A binder for this site on a bacterial Knr4/Smi1-like domain-containing protein had to cover nonpolar side chains while satisfying the polar groups among them. The surface was built largely from loops, where leucine, isoleucine and proline lay beside glutamates and exposed backbone. All structures and binding effects described here were computed, not measured.

Target sequence: MPNIEDLKEKYKAYYDLDSGSKEALKAIERKLVIELPLDFKEIALFYNGGLIGGISHHAISNEANSLNIVDETLRLRKSISLASEYIVLAEPPESIIVLDVSNIPAVIWCDSIDAENINTKKFDTPPDSWESYASFFSYLLGREESGDY

Starting minibinder, 92 residues: GMDRYEFYLDGLFLYHDLIVREAQSEKPRRNALRYQLKQLQRFVRRVIRAVEEAAAAGDPDAPRLLREARELLRRADELADRIRAQEEAPFQ

The starting design used its first two helices. From helix 1, Y15 lay against the target's S56 and E91 to P93. From helix 2, R29 and R46 formed salt bridges with the target's E144 and E94. Each mutant was made from the running best, initially this design.

Relative to the running best, L14M with F43L was predicted to bind far worse. L14, in helix 1, had touched the target's L67 and R75, and F43, in helix 2, its P93 and E94. The mutant could not be placed reliably on the target, and neither mutation could be blamed alone.

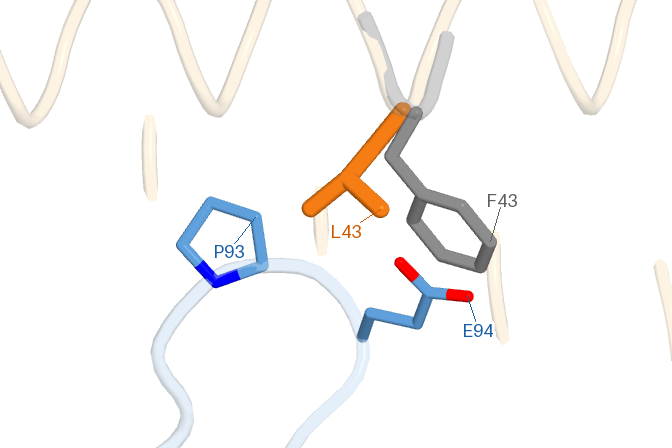
F43L, laid onto the earlier pose near the target's P93 and E94, with the old side chain gray, the new one orange and target residues blue. Dashes in these pictures mark polar contacts in a single prediction; the text goes by what most predictions agree on, which may be fewer bonds.

L12Y, when placed in the running best, shifted predicted binding very unfavorably. L12, in helix 1, had rested on the target's P93, and tyrosine yielded no dependable complex. Its larger, hydroxyl-bearing ring may have fitted poorly against the proline.

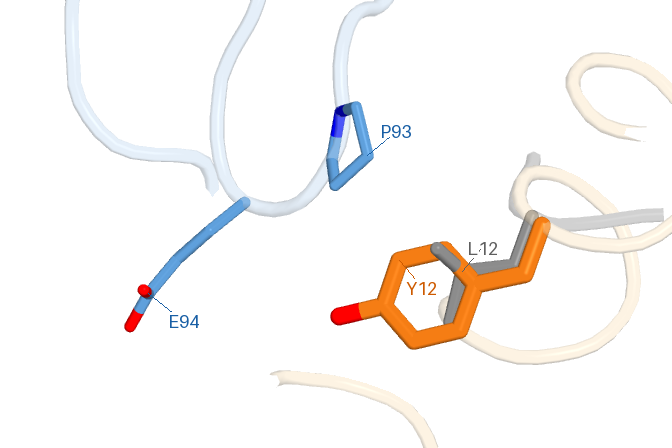
L12Y beside the target's P93 and E94.

For Q24R with P28Q, the computed consequence was a gain in binding. Neither original residue had held a steady contact. R24, in the loop between the helices, hydrogen-bonded to the target's Y11 and L51 backbone and leaned on its Y15. Q28, in helix 2, hydrogen-bonded to the target's Y15, E144 and L51 backbone. The pose shifted, bringing binder I19 onto L51 and taking binder F7 off the target's L76, I80 and I96. The new polar network plausibly explained the gain, though the credit could not be divided. Both mutations were carried forward.

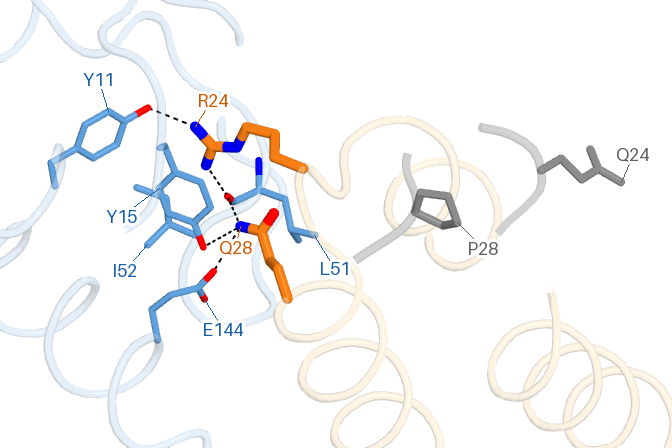
Q24R and P28Q, with the old binder laid onto the new pose, near the target's Y11, Y15, L51 and E144.

Against this new running best, L18E with E22K was expected to bind far worse. In helix 1, L18 had touched the target's S56, while E22 had hydrogen-bonded to S56 and the L51 backbone. No credible pose emerged. Adding a charge at one position or reversing it at the other could have been responsible.

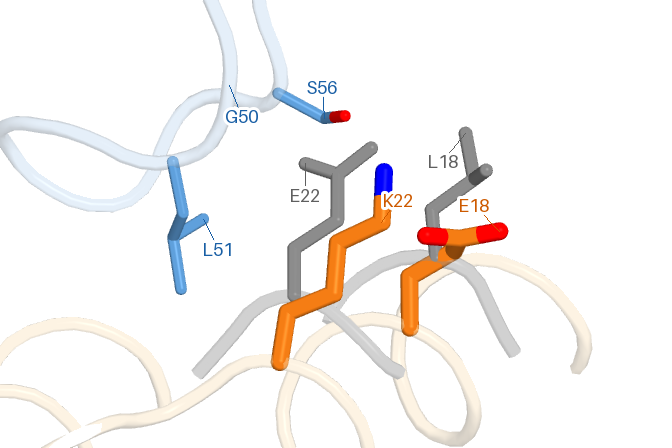
L18E and E22K near the target's G50, L51 and S56.

E22L alone moved predicted binding sharply in the unfavorable direction and left the pose unresolved. Leucine could not replace glutamate's hydrogen bonds, and it may have crowded the target's polar groups at L51 and S56 with a nonpolar side chain.

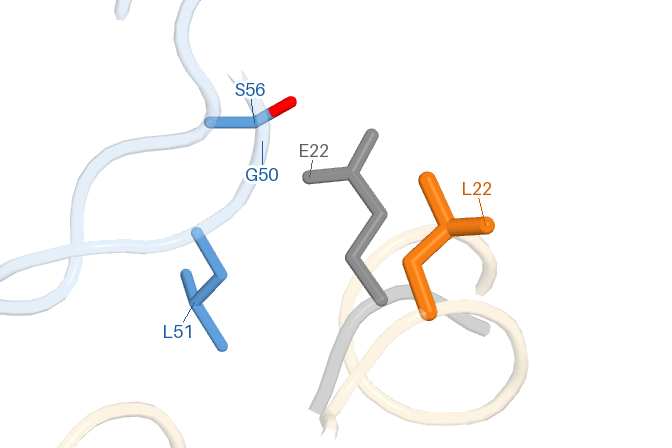
E22L, laid onto the earlier pose, near the target's G50, L51 and S56.

G11R brought a computed gain in binding. The glycine, in helix 1, had only grazed the target's P93. Arginine lay along E91 and P93 and hydrogen-bonded to the E91 backbone, apparently filling unused space with a long chain and a donor tip. Although binder Y8 and N31 lost contact with the target's P93 and G147, respectively, G11R joined the running best.

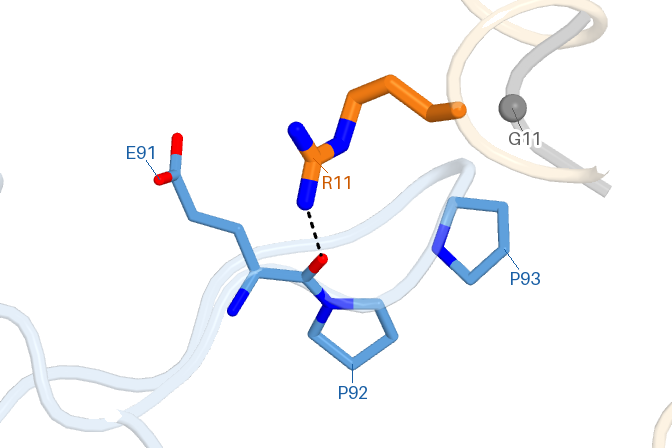
G11R beside the target's E91, P92 and P93.

Compared with that design, L18H with K38E was predicted to bind much worse. L18 had touched the target's S56, and K38, in helix 2, had hydrogen-bonded to the backbone of its C-terminal Y149. The complex could not be modelled with confidence. Glutamate could not donate that bond, but the more polar histidine may also have contributed.

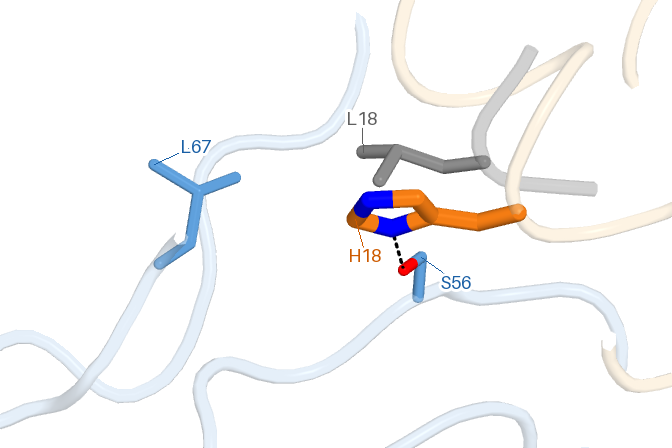
L18H near the target's S56 and L67.

Introducing L18K with Q39S shifted predicted binding strongly for the worse. K18 hydrogen-bonded to the target's S56 and H57 backbone and reached L67. In helix 2, S39 touched the target's P93, which glutamine had only brushed. Meanwhile, binder R11 traded its hold on E91 for a salt bridge with the target's E72, close to the like-charged R75. That rearrangement may have outweighed the new bonds.

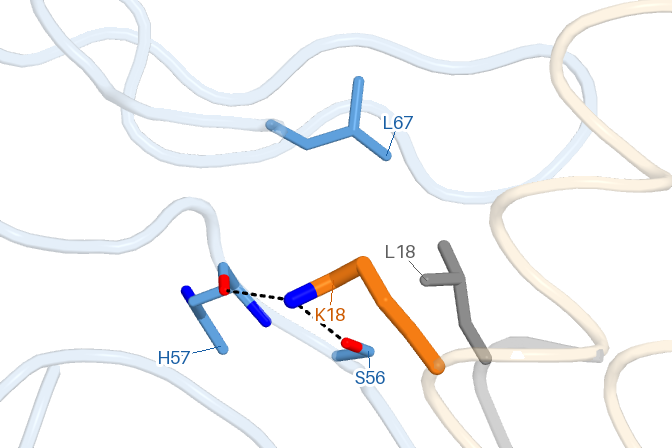
L18K beside the target's S56, H57 and L67.

The computed consequence of Q28R was a large loss of binding. Glutamine had linked the target's Y15, L51 and E144, whereas arginine touched its Y14 and bonded only to the E144 backbone. The pose shifted, and binder R11 left P93. Arginine was presumably too long for the space that the amide had occupied.

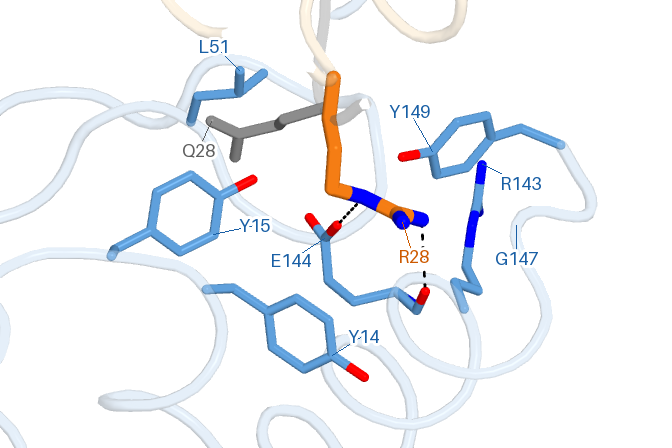
Q28R among the target's Y14, Y15, L51 and E144.

Relative to the running best, Q28D with Y35L was expected to bind far worse, and no trustworthy pose was found. Aspartate shortened residue 28 and put a negative charge where glutamine had bonded to the target's E144. Leucine removed the helix 2 ring that had covered the target's G54, I55 and Y149. Either change could have sufficed.

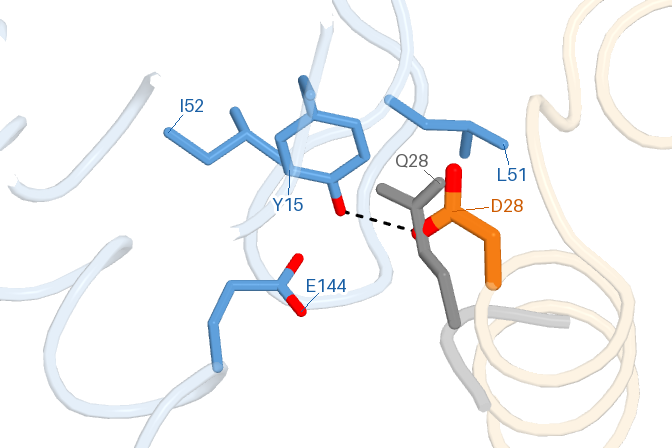
Q28D near the target's Y15, L51 and E144.

L18F with E22G left predicted binding about where it was, and the pair was not adopted. F18 kept the contact with the target's S56 and added L67, while G22 gave up glutamate's hydrogen bonds and scarcely reached L51. Those bonds were thus dispensable in this combination. The ring may have compensated, or glycine may simply have avoided the crowding suspected for leucine.

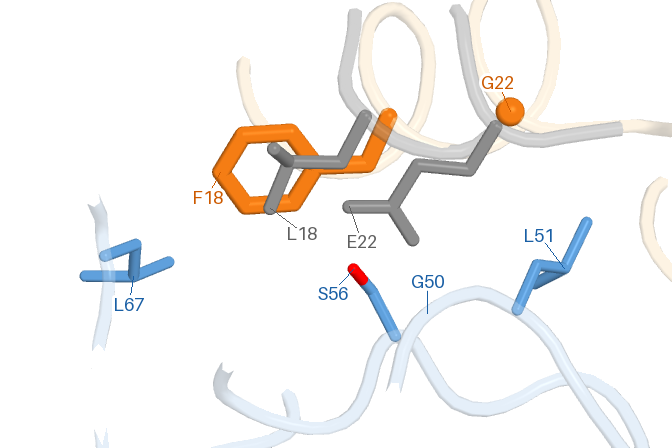
L18F and E22G near the target's G50, L51, S56 and L67.

For L12K with I19L, the prediction was a large loss of binding, with no reliable placement. These helix 1 residues had touched the target's P93 and L51, respectively. As with tyrosine, lysine may have been a poor substitute for a compact nonpolar group against the proline, although I19L could also have mattered.

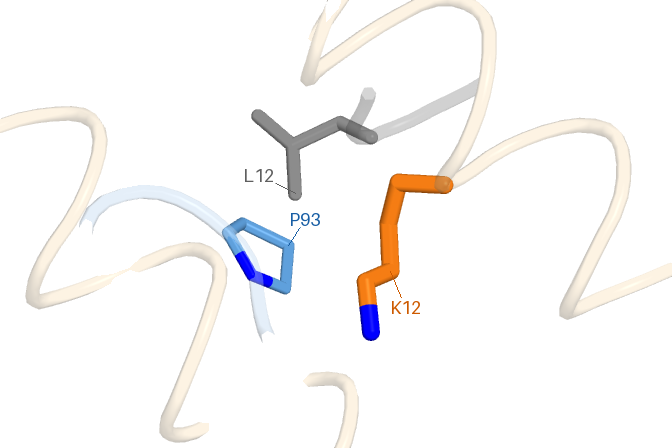
L12K beside the target's P93.

R11Y was predicted to bind worse than the running best. Tyrosine kept the hydrogen bond to the target's E91 backbone and the P93 contact, but no longer lay along E91, and binder Y15 lost the target's I55. Arginine's flexibility and positive charge likely suited this acidic loop better.

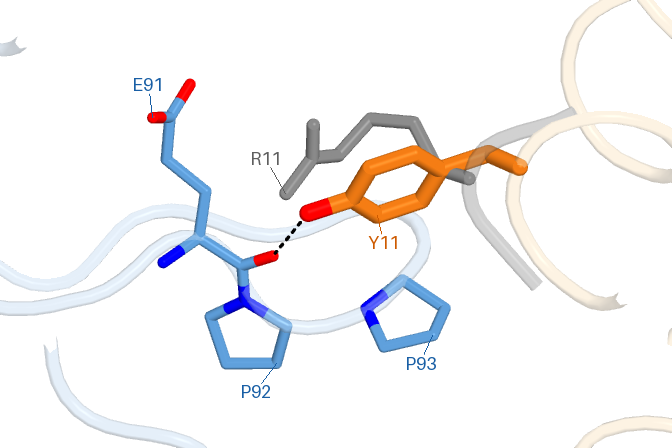
R11Y beside the target's E91, P92 and P93.

Placed in the running best, F43T left modelled binding essentially unchanged and was not kept. The phenylalanine had rested against the target's E94, and threonine hydrogen-bonded to it instead, suggesting that this position did not require a ring.

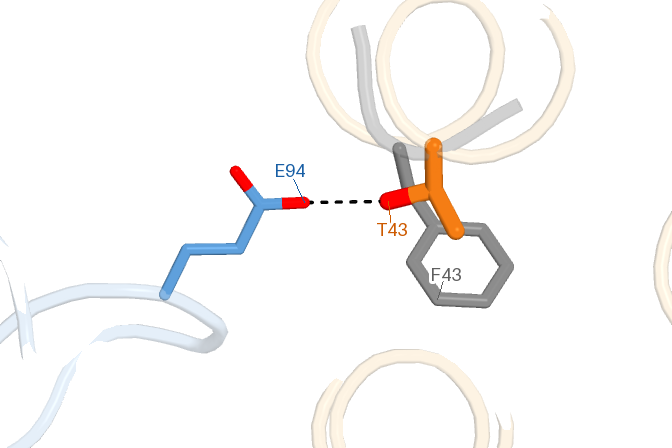
F43T beside the target's E94.

Y35M led to a large computed loss of binding. Methionine still touched the target's G54 and Y149 but missed I55. Binder K38 also lost its bond to the Y149 backbone, and Q28 its close packing with E144. The broad tyrosine ring may have steadied this stretch of helix 2 on the target.

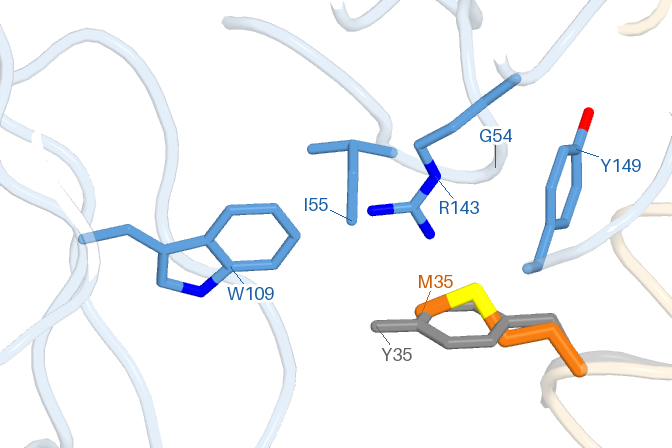
Y35M among the target's G54, I55 and Y149.

Against the running best, I19A with Q39Y was expected to bind far worse. A19 still touched the target's L51, and Y39 settled against P93. Binder R11 gained a salt bridge with E91 but no longer lay along E91 and P93, and binder Y15 lost I55. The contacts did not clearly account for so large a decline or single out either mutation.

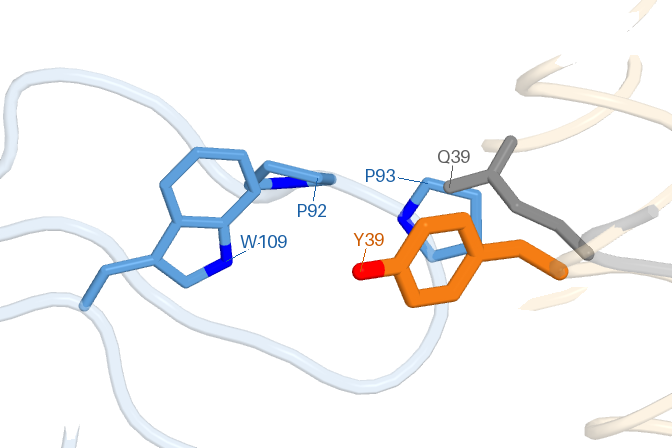
Q39Y near the target's P92, P93 and W109.

The best design overall carried G11R, Q24R and P28Q. It had a confidently modelled interface and was predicted to bind far better than the starting design.

Final sequence: GMDRYEFYLDRLFLYHDLIVREARSEKQRRNALRYQLKQLQRFVRRVIRAVEEAAAAGDPDAPRLLREARELLRRADELADRIRAQEEAPFQ

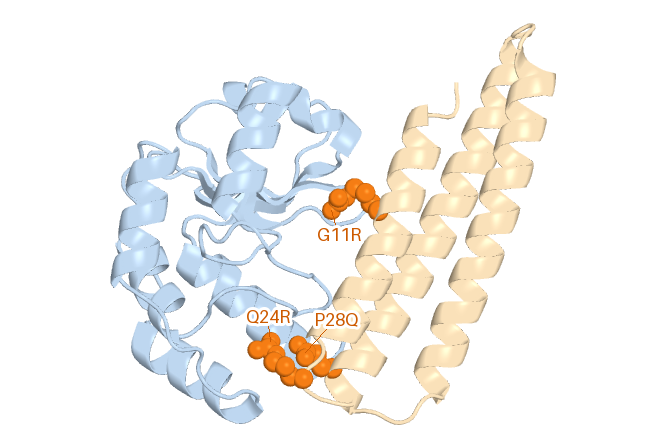
The final complex, with the target pale blue, the binder pale orange and the side chains that differ from the start as orange spheres.

The predictions favored a binder that covered the target's loops and hydrogen-bonded to their backbone. At the target's E91 to P93 loop, they favored arginine at binder position 11 over glycine or tyrosine, and leucine at 12, alongside the untested binder Y15. Around the target's Y11, Y15, L51 and E144, they favored R24 together with a neutral amide at 28. Over the target's G54, I55 and Y149, they favored tyrosine at 35. Near the target's S56, leucine at 18 with glutamate at 22 did about as well as phenylalanine with glycine, while position 43 accepted either a ring or a small hydroxyl.

The clearest changes to avoid, each tested alone, were L12Y, E22L, Q28R and Y35M. Charged or polar residues at 18, an acid at 28 or 38, and replacements at 19 or 39 also appeared in mutants with poor predicted binding, but always alongside another mutation, so those cautions were less certain.